The target, a LysR substrate-binding domain-containing protein from Anaerostipes: MPYNEHIAKIAGGKADCSILAEPRKECLGDLIFTKLFEDTYSFCMRPEHPLADRSLLKADDLTDGSILCGNYYYMKYPFHQQLSAVSSRIQVLDSEYDMSIRSKVLLTDDIFAIHSRWSSQYQSFLTVVPSDLPAGPVGAVCRKNPSPAVTHFLSYF

The starting minibinder: MSEEAKKMLELAKREAPDLLADEEIYKKIEKDIPEIVEALNAILVSMDEEELLELLVEAIIKKNS

A model of the two together, with the target as the first chain:
């Protein structure tokens, strides 16, 4: 489900809460963001990629790297703005569900950037290498008066 | 206990073995896990299940530390 659909469902009363990267204030409206943790970027690559042996990527490892990322204009910290400090070779994709992503990453030295907590889905066919690059807050987006269930969930954080 | 709750308890034992050696803390964590799993039914997530369970275990450990 795309990021903006989560926000629309919560605002429309079709869902109570979602865990999302921090949205821009303009996209929140009357919704409340409660930070749960800080995330980092991970990079998905073909197993033979020169960086695939690394245990942790730093900014210097990624200088002028060919980076693919999704279009996350609803996020306060979108990938292309955050990663522009690391590389000038950033390709912004129309959707993270673009079918060409798999073939581009497997057949080239392109690397796909994703939030680390969402990266494990790629482990079965790509090499996923974590980084120390901050991707910003992740947290709960909910309405002002959350349900008892959401209130209980948030009490653990 | 649900399958998710069992996975979370195993993760907690692995990540904080000294904390869970205290029987009173163990019982509190054993109670918290099913309760937070029940609350998940109100949450819409796209995060992989294993990552979500790890996040929740980290929160429960911190709460009881």
């Amino acid at each position: 489900m795309p990021y903006n659909e989560h926000i629309a469902k919560i605002a429309g009363g079709k869902a109570d809460c979602s865990i999302l990267a921090e949205p821009r204030k303009e996209c929140l409206g009357d919704l409340i963001f409660t930070k749960l943790f800080e995330d980092t970027y991970s990079f998905c690559m073909r197993p033979e990629h020169p960086l695939a042996d690394r245990s942790l990527l730093k900014a210097d490892d990624l200088t002028d790297g060919s980076i693919l990322c999704g279009n996350y204009y609803y996020m306060k910290y979108p990938f292309h703005q955050q990663l522009s400090a690391v590389s000038s070779r950033i390709q912004v994709l129309d959707s993270e569900y673009d079918m060409s992503i798999r073939s581009k990453v497997l057949l080239t030295d392109d690397i796909f950037a994703i939030h680390s907590r969402w990266s494990s889905q790629y482990q079965s066919f790509l090499t996923v290498v974590p980084s120390d690059l901050p991707a910003g807050p992740v947290g709960a987006v909910c309405r002002k008066n959350p349900s008892p269930a959401v209130t209980h969930f948030l009490s653990y954080f | 206990m649900s399958e998710e709750a069992k996975k979370m308890l195993e993760l907690a034992k692995r990540e904080a073995p000294d904390l869970l050696a205290d029987e009173e803390i163990y019982k509190k964590i054993e109670k918290d896990i099913p309760e937070i799993v029940e609350a998940l039914n109100a949450i819409l997530v796209s995060m992989d299940e294993e990552e979500l369970l790890e996040l929740l275990v980290e929160a429960i450990i911190k709460k009881n530390s």

The binder's third and fourth helices initially meet a largely aromatic patch formed by target F37, H152, F153, Y156 and F157. The loop between them runs along target C17, S18 and I19 and reaches W118, while binder E51 and E58 form salt bridges with target R117. All structures here, and all verdicts on binding, come from computation rather than measurement.

## Positions 44 and 56

What follows from L to V at position 44, in the loop, with L to N at position 56, in helix 4? The predicted loss is large. Binder L44 lay against target H6, A15 and S18, and L56 against target F153 and F157, but the mutant cannot be placed reliably. Polar asparagine may suit those rings poorly, though neither edit is tested alone.

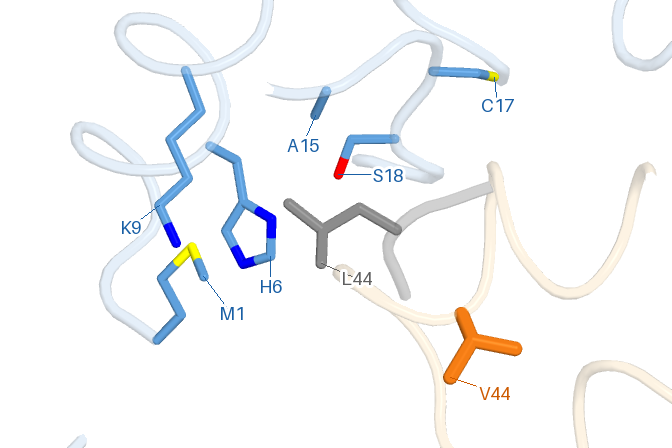
L to V at position 44 near target H6, A15 and S18, with the old side chain gray, the new orange and the target's residues blue. Here and below, any dashes link polar atoms that lie close in one sampled model; the text counts only contacts that most of the models share.

## Position 45

How does the loop take V to S at position 45? Predicted binding is much weaker. Serine still touches target I19, but binder M47 loses target W118 and binder E58 loses its salt bridge. The smaller side chain may hold the loop less well.

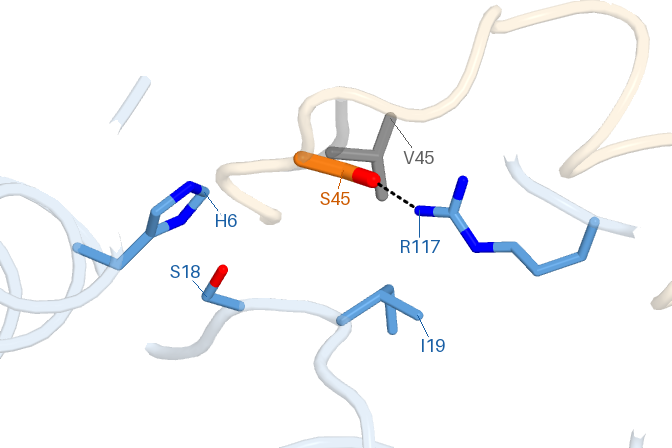
V to S at position 45, with target S18, I19 and R117.

## Positions 39 and 44

What about A to D at position 39, in helix 3, with L to Q at position 44? The pair is predicted to stabilize the complex, and this mutant becomes the incumbent. Alanine touched target F153; in a shifted pose, aspartate hydrogen-bonds to target H152 and Y156, plausible partners for a carboxylate. Position 44 now bonds through its backbone to target D16 and C17 instead of C17 and I19. The credit cannot be divided.

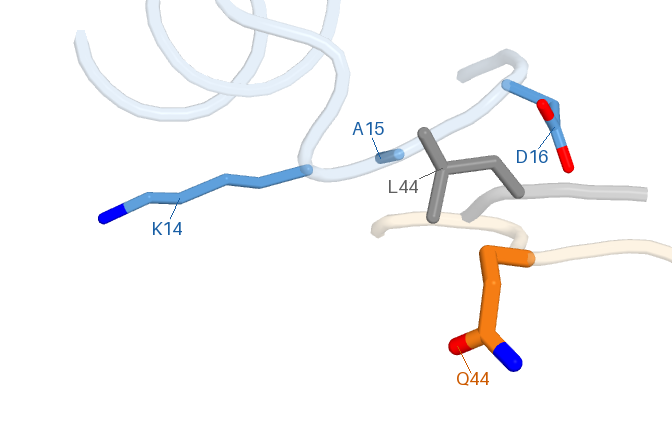
L to Q at position 44 near target K14, A15 and D16, with the old binder laid onto the new pose.

## Position 45 again

Can V to T at position 45 improve on that incumbent? No, predicted affinity is far lower. Valine now rests on target C17 and F153, whereas threonine only grazes A15 and C17, and binder Q44 loses its backbone bond to target C17. In this pose, a hydroxyl seems a poor substitute for a methyl.

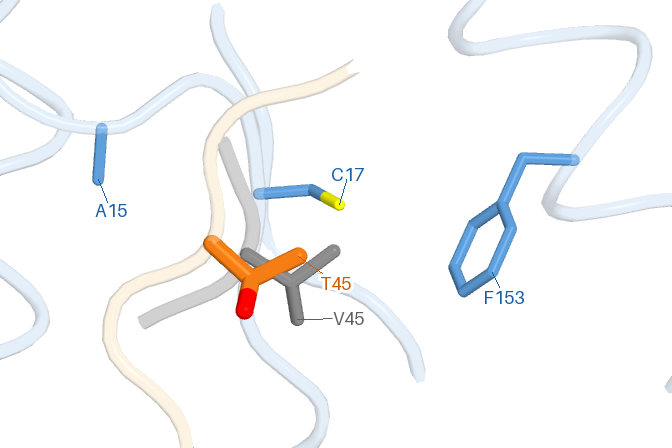
V to T at position 45, with target A15, C17 and F153.

## Position 51

Does E to S at position 51, in helix 4, matter? Predicted binding is about the same, and the incumbent stays. Glutamate hydrogen-bonded to target W118, while serine only brushes R117 and W118, so that bond appears dispensable.

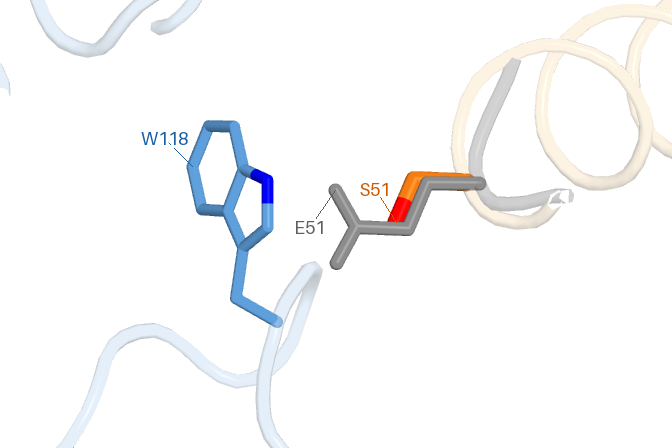
E to S at position 51, beside target W118.

## Position 39

What does D to E at position 39 do? It brings a predicted loss. Glutamate keeps the hydrogen bond to target H152 but drops the one to Y156. With charge unchanged, the extra methylene probably positions the carboxylate less well.

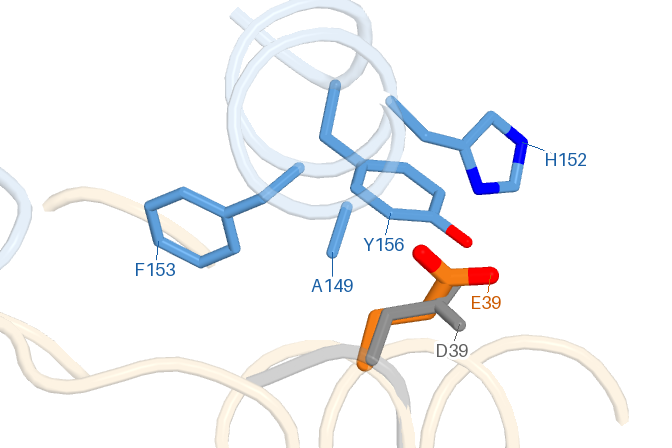
D to E at position 39, with target H152, F153 and Y156.

## Position 52

How does helix 4 respond to L to Q at position 52? Predicted affinity falls. Leucine only skimmed target F153, glutamine finds no lasting partner, and binder L55 loses target F37. Even this marginal position seems to favor a nonpolar side chain.

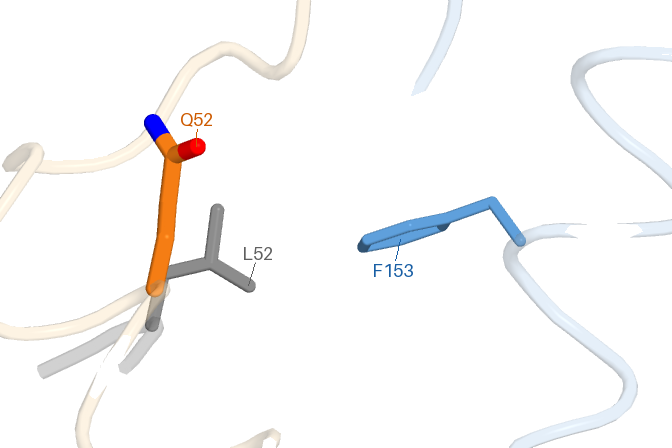
L to Q at position 52, near target F153.

## Positions 50 and 51

What happens with E to K at position 50 and E to D at position 51? The prediction is essentially unchanged, so neither is kept. Position 50 goes from no stable contact to grazing target S120, and aspartate rests on target W118 without glutamate's hydrogen bond. This end of helix 4 looks tolerant, even of a charge reversal.

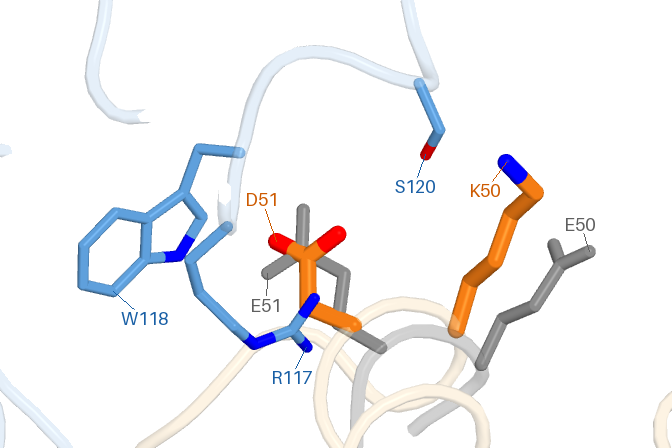
E to K at position 50 and E to D at position 51, with target R117, W118 and S120.

## Positions 36 and 43

And I to L at position 36, in helix 3, with I to V at position 43, in the loop? Predicted binding holds level, leaving the incumbent in place. Leucine keeps the contact with target Y156, and valine keeps target A149, V150 and F153, giving up D16. The nonpolar packing survives, which may be what counts.

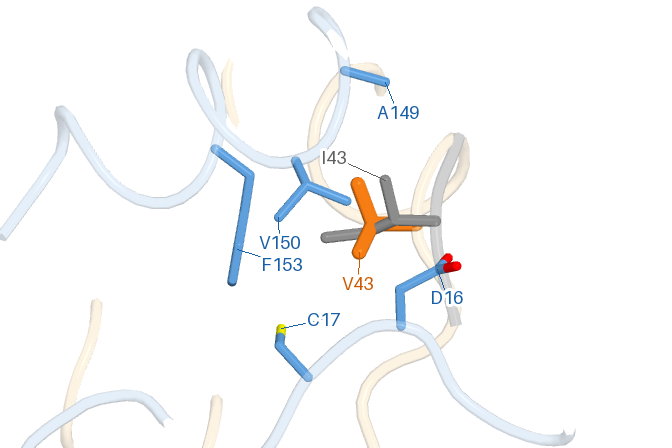
I to V at position 43, with target D16, A149, V150 and F153.

## Positions 45 and 46

How does V to T at position 45 fare alongside S to D at position 46? The result is a predicted gain, and both edits enter the incumbent. The pose shifts, placing position 45 on target I19 instead of C17 and F153. Aspartate gives up serine's backbone bonds to target H6, C17 and S18, but keeps a side-chain bond to H6 and adds one to the backbone of M1. Binder D39 loses target Y156, while binder I36 regains target F153. Threonine alone did badly, so aspartate appears to rescue it, perhaps by repositioning the loop.

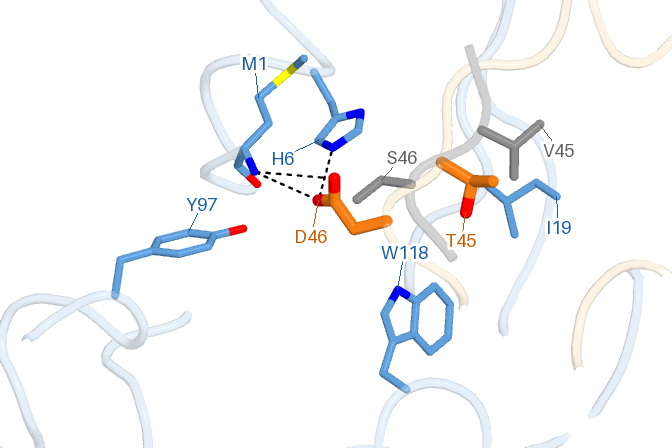
S to D at position 46 and V to T at position 45 near target M1, H6 and I19, with the old binder laid onto the new pose.

## Positions 35 and 48

What comes of E to Y at position 35, in helix 3, with D to S at position 48, in the loop? Predicted binding weakens. Tyrosine, like glutamate, hardly reaches target H152, while serine turns a glancing contact with target S120 into a hydrogen bond. That may not offset binder I36 losing target F153 and binder D39 losing its bond to that residue's backbone.

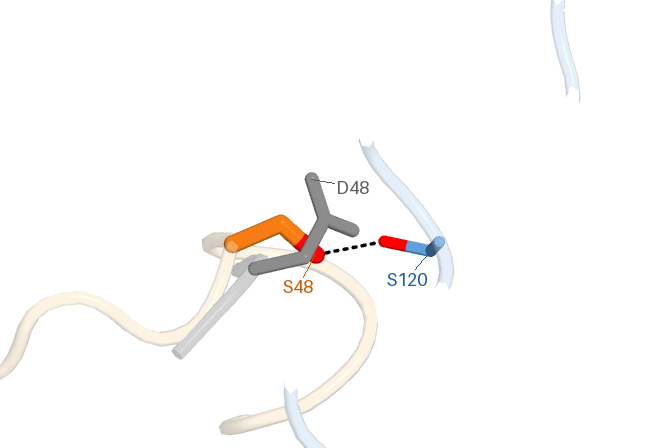
D to S at position 48, beside target S120.

## Position 59

Is A to M at position 59, in helix 4, an advantage? No, it is predicted to destabilize the complex. Alanine sat against target Y156 and F157; methionine keeps F157 but trades Y156 for target L36. Binder T45 and M47 lose target I19 and F37 respectively, suggesting that the bulk disturbs how the binder sits.

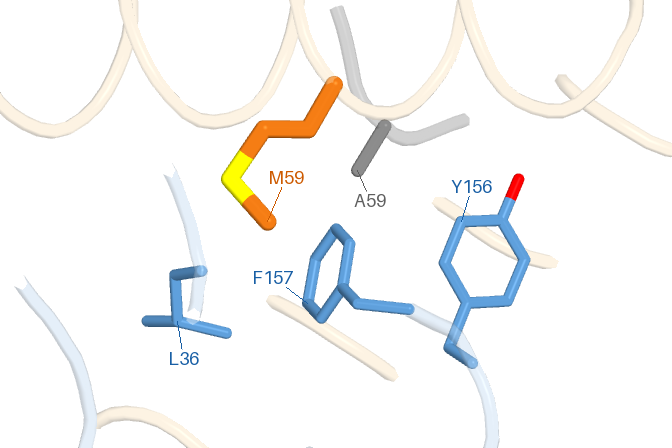
A to M at position 59, with target L36, Y156 and F157.

## Positions 39 and 40

What is the effect of D to G at position 39 with L to G at position 40? Predicted affinity drops sharply. Aspartate hydrogen-bonded to target H152 and the F153 backbone, and leucine lay against F153; neither glycine keeps a stable contact. Adjacent glycines may also loosen helix 3.

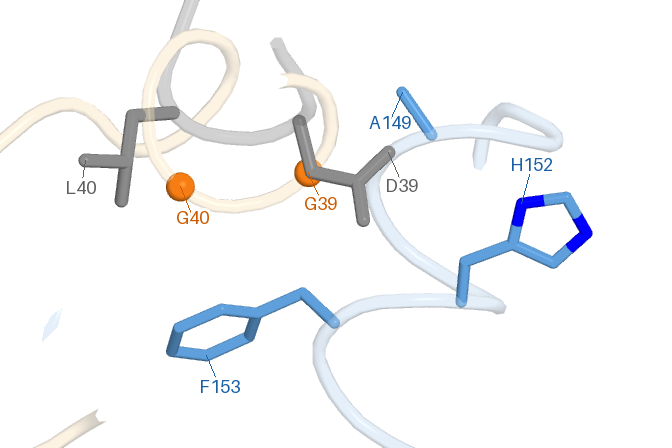
D to G at position 39 and L to G at position 40, with target A149, H152 and F153.

## Position 52 again

Where does L to F at position 52 lead? Predicted binding is stronger, making this mutant the incumbent. Leucine scarcely reached target I19, whereas phenylalanine presses against both I19 and F153, probably filling spare nonpolar space. Binder A42 gains a backbone bond to target C17, although binder Q44 loses hydrogen bonds to target H6 and S18.

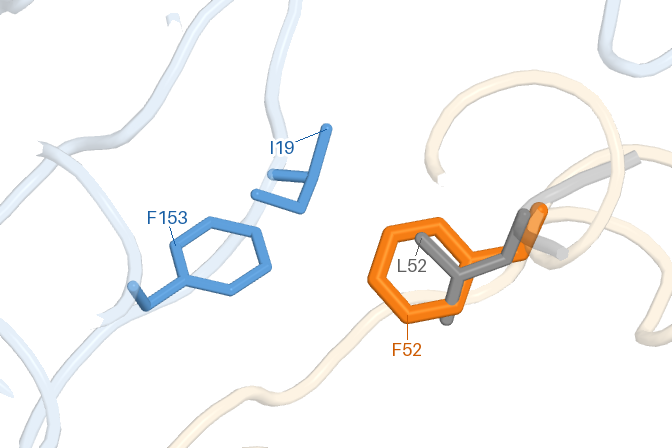
L to F at position 52, with target I19 and F153.

## Positions 55 and 59

How do L to F at position 55 and A to F at position 59, both in helix 4, compare? They give a predicted loss. Position 55 keeps target F37 and F157 but swaps target R117 for L36, and position 59 keeps its partners. Binder A42 loses its backbone bond and binder M47 loses target F37. Crowding is plausible, though neither ring can be singled out.

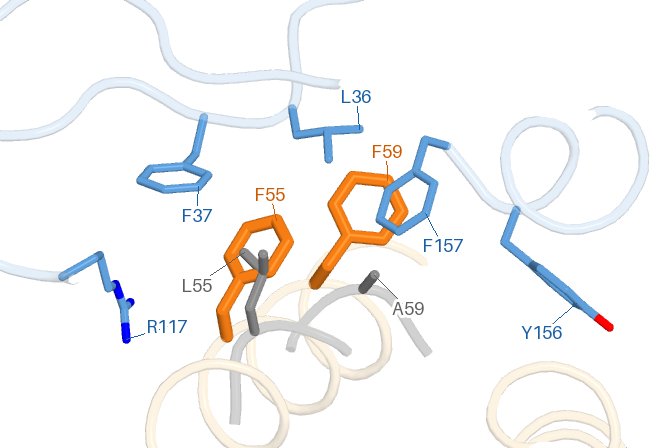
L to F at position 55 and A to F at position 59, with target F37, Y156 and F157.

## Positions 47 and 60

What about M to L at position 47, in the loop, with I to R at position 60, in helix 4? The pair is predicted to destabilize the complex greatly. Methionine lay against target F37, R117 and W118, and isoleucine against target Y156; the mutant has no dependable pose. Leucine's branching or arginine's charge could be responsible.

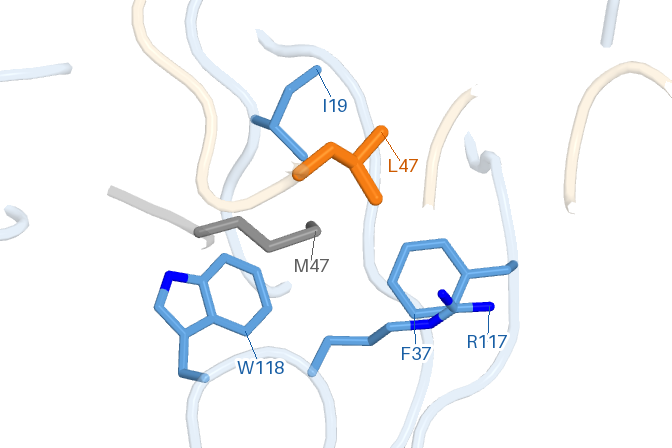
M to L at position 47 near target F37, R117 and W118, with the mutant laid onto the earlier design's pose.

## The resulting design

The best design carries binder D39, Q44, T45, D46 and F52, and its predicted binding is far stronger than the starting design's.

Its sequence: MSEEAKKMLELAKREAPDLLADEEIYKKIEKDIPEIVEDLNAIQTDMDEEEFLELLVEAIIKKNS

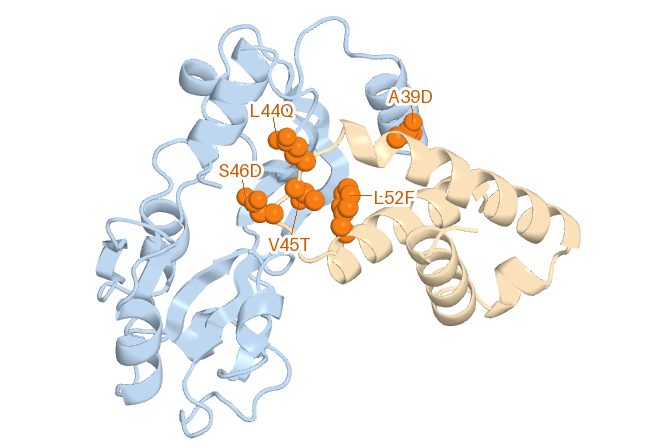
The whole final complex, with the target pale blue, the binder pale orange and side chains that differ from the start as orange spheres.

The predictions favor nonpolar cover for the target's aromatic patch and I19, supplied by binder I36, L40, I43, M47, L55, L56 and I60, with phenylalanine at 52 and small alanine at 59. They prefer aspartate to glutamate at binder position 39, beside target H152. The loop pairs with target C17 and I19 through its backbone, and its T45 is favored only together with D46, which bonds to target H6. Binder E51 and E58 pair with target R117, although positions 50 and 51 tolerated other polar residues in an earlier pose.

The predictions argue against serine or an unaccompanied threonine at binder position 45, glutamine at 52, glycines at 39 and 40 together, and extra bulk at 59.